# A minibinder at the nucleotide-binding loop of TsaE

A phenylalanine stands on a helix just past a glycine-rich loop, offering an aromatic surface in a site ringed with charged residues. It belongs to the target, the tRNA threonylcarbamoyladenosine biosynthesis protein TsaE from Actinomycetota.

Target sequence: MHLEIGSASQMRDFGISLAAQLRMGDLLLVDGPLGAGKTFLTQHILRALNVQGEVTSPTFVMMKSYHGDFPINHIDAYRLLDLANPRQALEELDVDFDSSITIVEWGAGFDLTGEALHIGIELGEGEQRTLTLEGVDTRWGQLQL

Starting binder, 63 residues: MTTEERRKELVKKAFREEPELAEAAYFDFNDEESKIVDEDELDEIGWKVQRYIHELEQEAKAQ

All structures and outcomes here are computed rather than measured, and real binding may differ. Each mutant is made from the running best and compared with it, and its substitutions are carried forward only where stated.

## Helix 2 and the contact face of helix 3

With E to H at position 20, affinity for the target will probably stay about the same. On binder helix 2, the glutamate rests against target T59 and Y78, while histidine keeps only Y78. Binder L21 picks up target T59, and binder D43 loses its salt bridge to target R47. The starting design remains the running best.

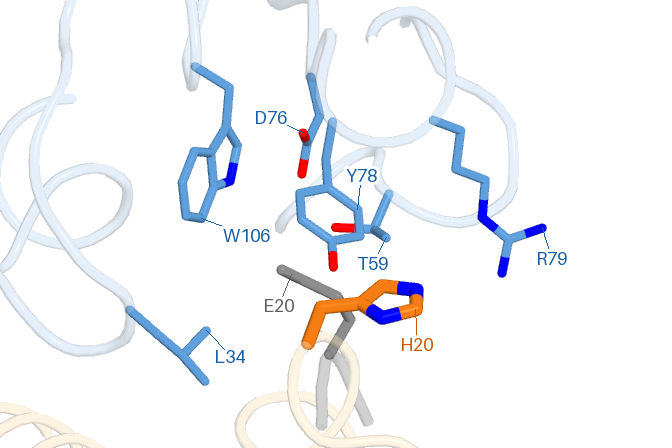
E to H at position 20, with the old side chain gray, the new one orange and target residues, including T59, D76, Y78 and W106, blue. Throughout, dashed lines are the polar contacts of just the one model drawn; the text goes by what most predictions agree on, which may be fewer bonds.

When Q to Y at position 50 and E to Y at position 57 are modeled together, the complex is greatly destabilized. On helix 3, binder Q50 lies along target G35 and G37 and hydrogen bonds to the G37 backbone, while binder E57 touches target L34. The mutant has no reliable pose. Tyrosine may be too bulky beside this loop, but neither substitution is tested alone.

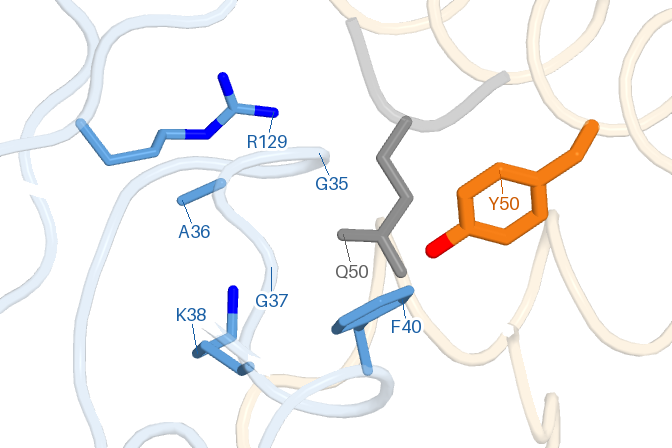
Q to Y at position 50, overlaid on the earlier pose beside target G35, G37 and F40.

For binding to the target, I to M at position 53 is predicted to be harmful. This helix 3 isoleucine leans on target L34, and the mutant's placement is uncertain. A stiff, branched side chain may fit the leucine better than flexible methionine does.

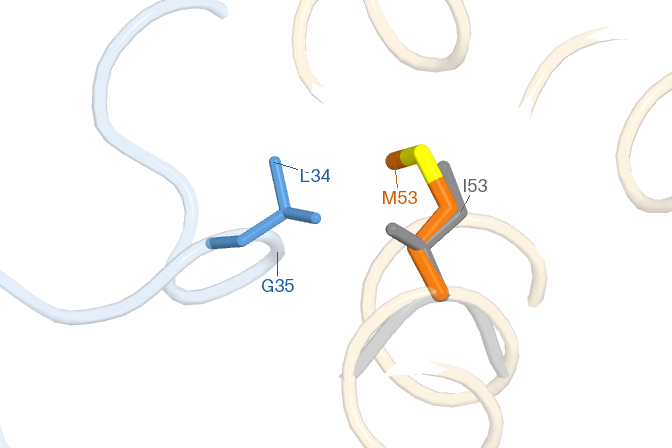
I to M at position 53, beside target L34 and G35.

For W to Y at position 47, the model expects binding to fall sharply. The tryptophan projects from helix 3 into a pocket of target I5, S7, A8, M11, F40, E127 and R129. Tyrosine yields no dependable pose, perhaps because one ring cannot span a space filled by two.

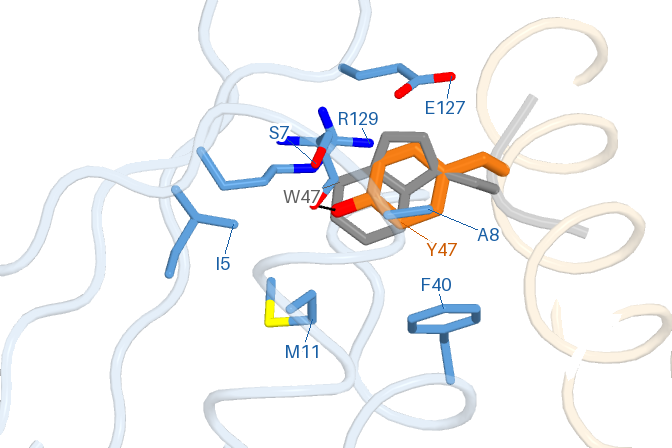
W to Y at position 47, among target A8, M11, F40 and R129.

## The rim and the pocket beside target F40

With D to E at position 31, affinity will probably increase. The aspartate on helix 2 has no steady target partner, and glutamate only grazes target E54. Elsewhere, binder E23 gains a salt bridge to target K38, so the benefit may come indirectly from how the helix sits. This mutant becomes the running best.

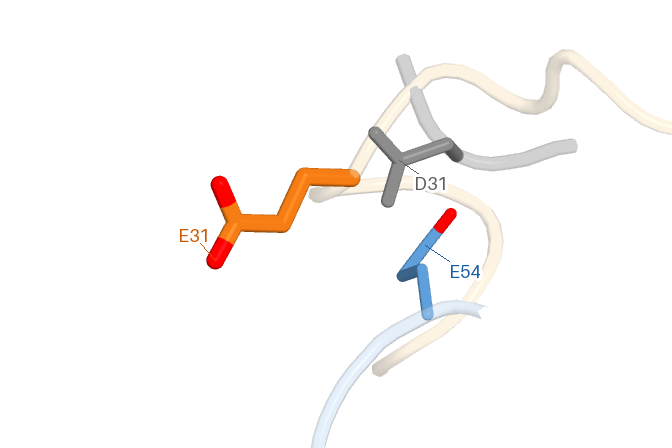
D to E at position 31 near target E54, with the old binder overlaid on the new pose.

When F to A at position 15 and L to P at position 21 are modeled, the complex is strongly destabilized. Binder F15, on helix 1, covers target L34, and binder L21, on helix 2, meets target F60. The mutant cannot be placed with confidence. Both substitutions remove hydrophobic surface and proline can distort a helix, so either could be responsible.

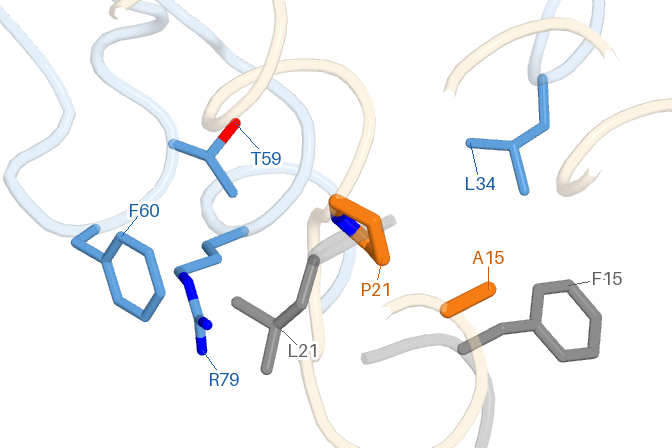
F to A at position 15 and L to P at position 21, overlaid on the earlier pose near target L34 and F60.

For binding, W to E at position 47 is predicted to be very harmful. Where tryptophan fills the pocket, glutamate leaves the binding mode unresolved. A smaller, charged side chain is presumably a poor partner for target M11 and F40, even with target R129 nearby.

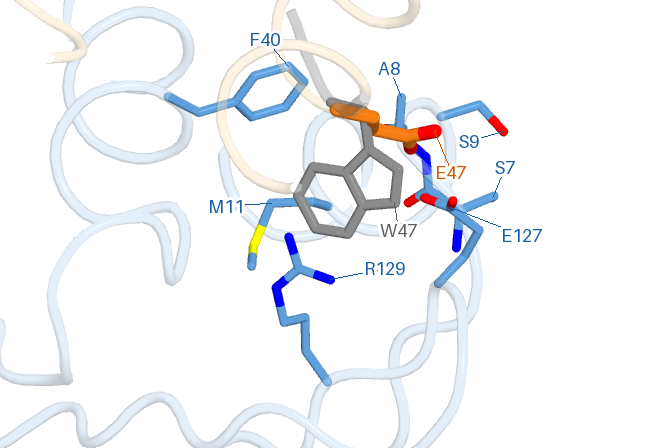
W to E at position 47, overlaid on the earlier pose among target M11, F40, E127 and R129.

For E to F at position 20 with W to L at position 47, the model expects binding to drop steeply. In the running best, binder E20 contacts target Y78 and hydrogen bonds to target W106, while binder W47 occupies its pocket. No trustworthy pose emerges. The earlier mutants make the missing tryptophan a likely cause, though the phenylalanine may contribute.

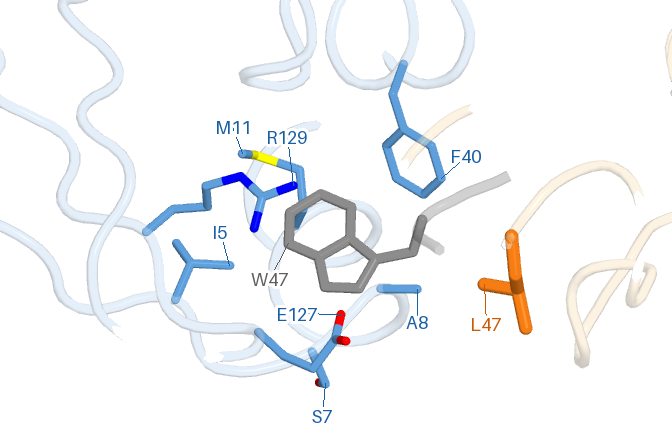
W to L at position 47, overlaid on the earlier pose among target A8, M11 and F40.

## Polar contacts around the site

With E to H at position 20 and E to R at position 44, affinity will probably rise. Binder E20 sits near the like charge of target D76, whereas histidine hydrogen bonds to D76 and still rests against target Y78 and W106. Position 44, on helix 3, only brushes target A8 before and after. Binder A24 and Y26 gain contact with target T59 and F40 respectively, and binder W47 loses target I5.

Relief of charge repulsion is a plausible reason, but the same histidine makes little difference in the starting design, so neither substitution can take sole credit. Both join E31 in the running best.

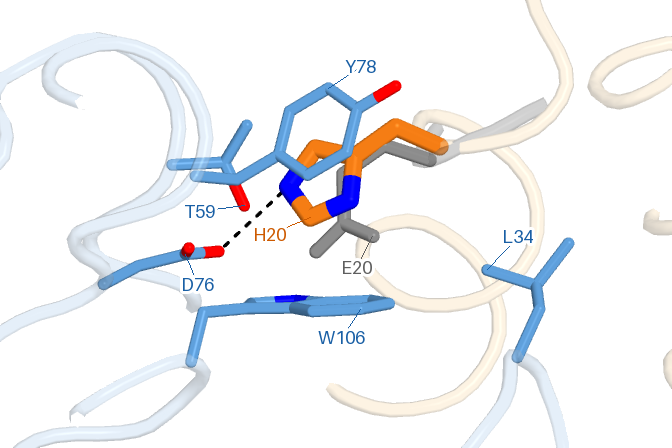
E to H at position 20, beside target D76, Y78 and W106.

When R to E at position 51 and E to R at position 57 are modeled, the complex is much less stable. Binder R51 lies against target L123 and G126 and hydrogen bonds to the backbone of target G124 and G126, while binder E57 touches target L34. The mutant's contacts are uncertain. Glutamate cannot donate those hydrogen bonds, which may outweigh any relief of repulsion from target R129, but the two charge reversals are not separated.

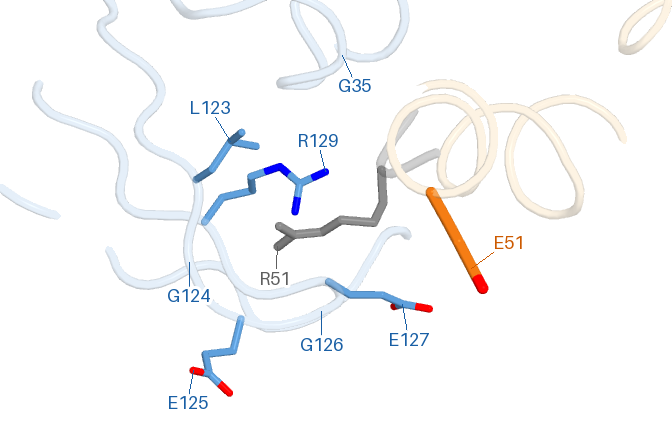
R to E at position 51, beside target L123, G124, G126 and R129.

For binding, D to Q at position 40 with I to L at position 53 is predicted to be severely harmful. On helix 3, binder D40 forms a salt bridge with target R12, and binder I53 fits against target L34 and G35. The model settles on no clear pose. The lost charge, the altered branching or both could be the cause.

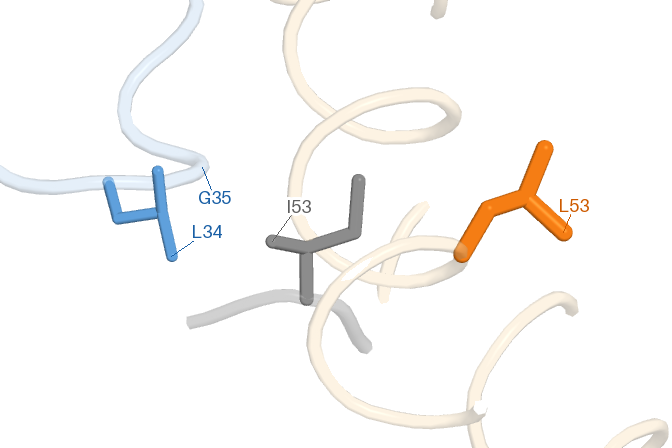
I to L at position 53, overlaid on the earlier pose beside target L34 and G35.

For E to D at position 18, the model expects binding to fall. This loop glutamate forms a salt bridge with target R79, which aspartate, one carbon shorter, scarcely reaches. Also lost are the contacts of binder F15 with target L34 and binder Y26 with target F40, and the hydrogen bond from the binder F27 backbone to target Q43. Reach appears to matter as well as charge.

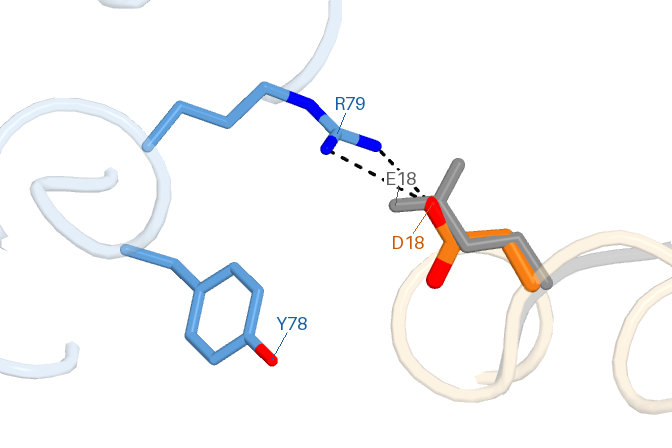
E to D at position 18, near target Y78 and R79.

With D to Y at position 28, affinity will probably decrease greatly. The helix 2 aspartate hydrogen bonds to the backbone of target S57, while tyrosine finds no lasting partner. Binder E23 also loses its contacts with target L34, G35 and K38, suggesting that the disturbance spreads along the helix.

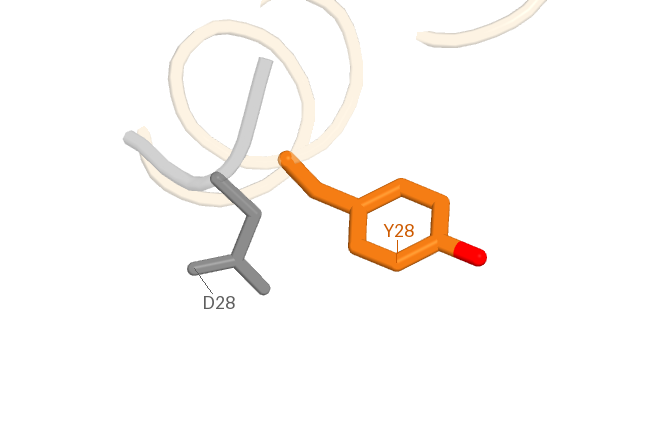
D to Y at position 28, with the old binder overlaid on the new pose and no target residue near enough to draw.

When E to M at position 18 and D to N at position 28 are modeled, the complex is badly destabilized. The original carboxylates engage target R79 and the target S57 backbone respectively, and their neutral replacements give no reliable arrangement. Negative charge may matter at either position or at both.

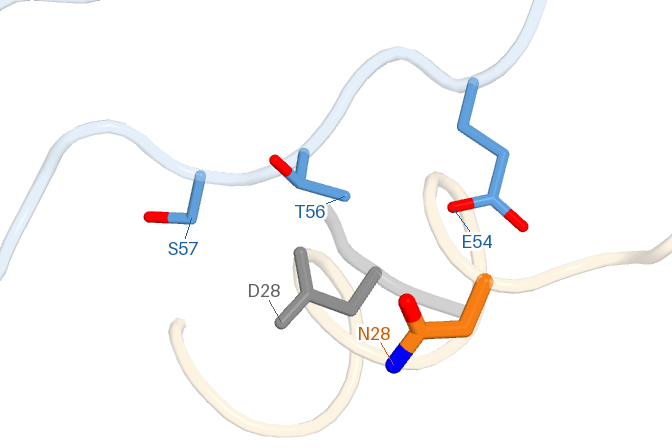
D to N at position 28, overlaid on the earlier pose near target E54, T56 and S57.

## Helix 3 against the target helices

For binding, D to E at position 43 is predicted to be harmful. Both side chains form a salt bridge with target R12, touch target F40 and hydrogen bond to target H44, so the local contacts do not explain the result. The binder F27 backbone loses its hydrogen bond to target Q43, perhaps because the longer side chain nudges the binder aside.

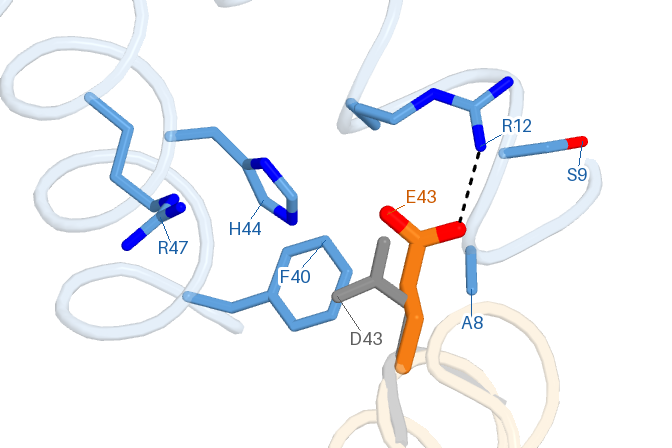
D to E at position 43, beside target R12, F40 and H44.

For D to F at position 43 with R to A at position 44, the model expects a large fall in binding. Binder D43 engages target R12, F40 and H44, whereas binder R44 merely skims target A8. The mutant's position is unresolved. Losing the aspartate's polar bonds seems the likelier cause, although the pair does not prove it.

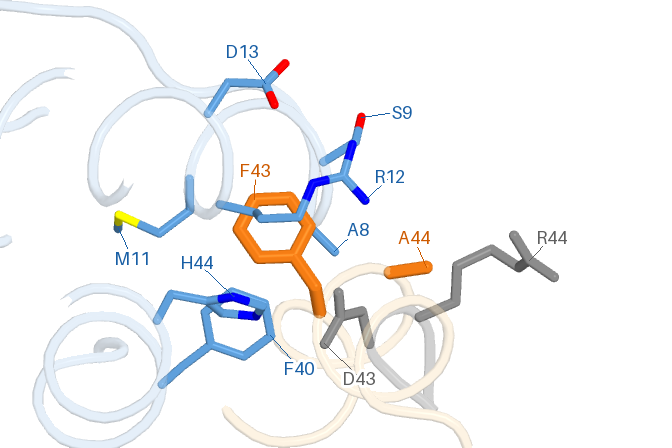
D to F at position 43 and R to A at position 44, overlaid on the earlier pose near target A8, R12, F40 and H44.

With H to R at position 20 and W to L at position 47, affinity will probably plunge. The substitutions remove both the histidine bonded to target D76 and the pocket tryptophan, which in the running best also hydrogen bonds to the backbone of target E127. No convincing pose results. This fits a need for tryptophan but leaves the arginine's own effect unknown.

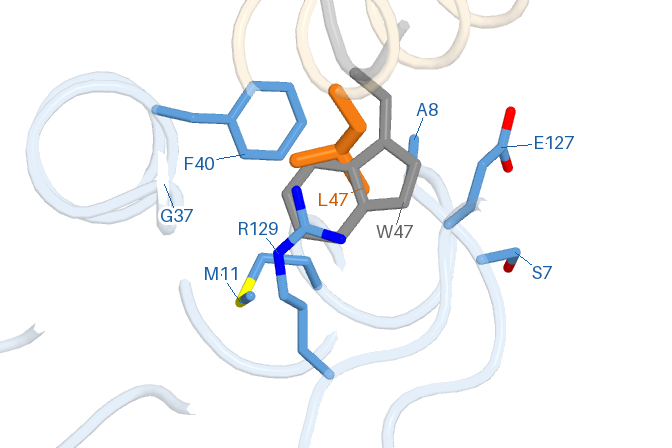
W to L at position 47, among target M11, F40, E127 and R129.

## Helix 1 and the glycine-rich loop

When R to F at position 7 is modeled, the complex is greatly stabilized. Neither side chain at this helix 1 position keeps contact with the target, so direct contacts cannot explain the gain. Elsewhere, binder E23 gains a hydrogen bond to target T39, giving up its salt bridge to target K38 and its proximity to the like charge of target E105. Binder F27 and N30 gain contact with target L46 and Q43 respectively. Phenylalanine may alter the binder's own packing and so reseat helix 2. This mutant becomes the running best.

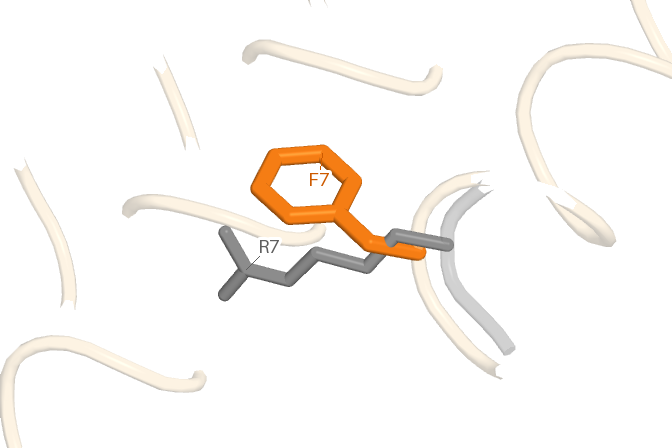
R to F at position 7, with no target residue near enough to draw.

For binding, E to K at position 23 with H to T at position 54 is predicted to be very harmful. Binder E23 touches target L34 and hydrogen bonds to target T39 and the G35 backbone. Lysine instead rests on T39 and forms salt bridges with target D76 and E105. On helix 3, threonine keeps the histidine's contact with target L123 and its bond to the target L34 backbone, and swaps packing against target G35 for a backbone hydrogen bond.

Binder W47 regains target I5, but binder E18, Y26 and F27 lose target R79, F40 and L46 respectively. These losses may outweigh the new bonds, though neither substitution can be singled out.

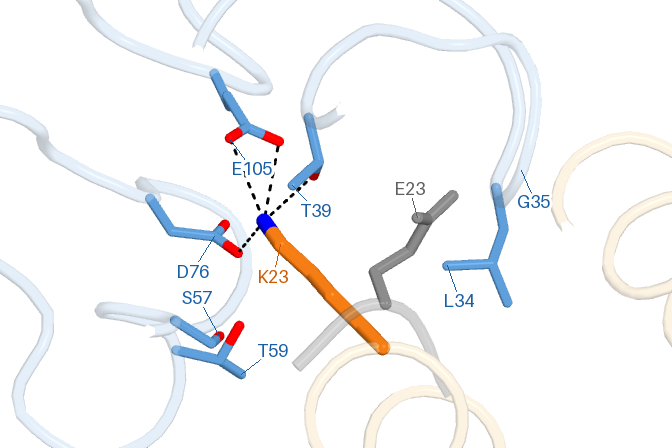
E to K at position 23, among target L34, G35, T39, D76 and E105.

## The whole interface

The overall best carries R to F at position 7, E to H at position 20, D to E at position 31 and E to R at position 44. It is predicted to bind far better than the starting design, and its interface is modeled with confidence. In it, binder E31 forms a salt bridge with target R47 and a hydrogen bond with target Q43.

Final binder: MTTEERFKELVKKAFREEPHLAEAAYFDFNEEESKIVDEDELDRIGWKVQRYIHELEQEAKAQ

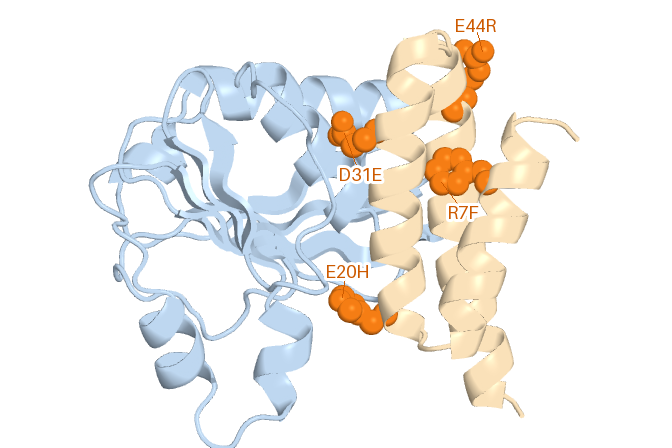
The final complex, with the target pale blue, the binder pale orange and the side chains that differ from the start as orange spheres.

On binder helix 3, the predictions favor tryptophan at 47 in the pocket beside target F40, isoleucine at 53 against target L34, and the short aspartate at 43 facing target R12 and H44. Binder D40 also pairs with target R12, and binder Q50, R51 and H54 hydrogen bond to the backbone of target loops. These four look worth keeping, although each is changed only alongside another substitution.

In and around helix 2, the predictions favor glutamate at 18 to reach target R79, aspartate at 28 for the target S57 backbone, and glutamate at 31. Histidine at 20, facing target D76, is favored in company with arginine at 44. Binder E23 supplies hydrogen bonds and binder Y26 and F27 supply aromatic packing, though these two rings are never varied. Away from the contact surface, phenylalanine at 7 is strongly favored.

The predictions argue against shrinking the pocket residue, replacing backbone-binding polar side chains with bulky rings, and treating aspartate and glutamate as interchangeable. They also suggest judging a new salt bridge by what happens across the rest of the interface.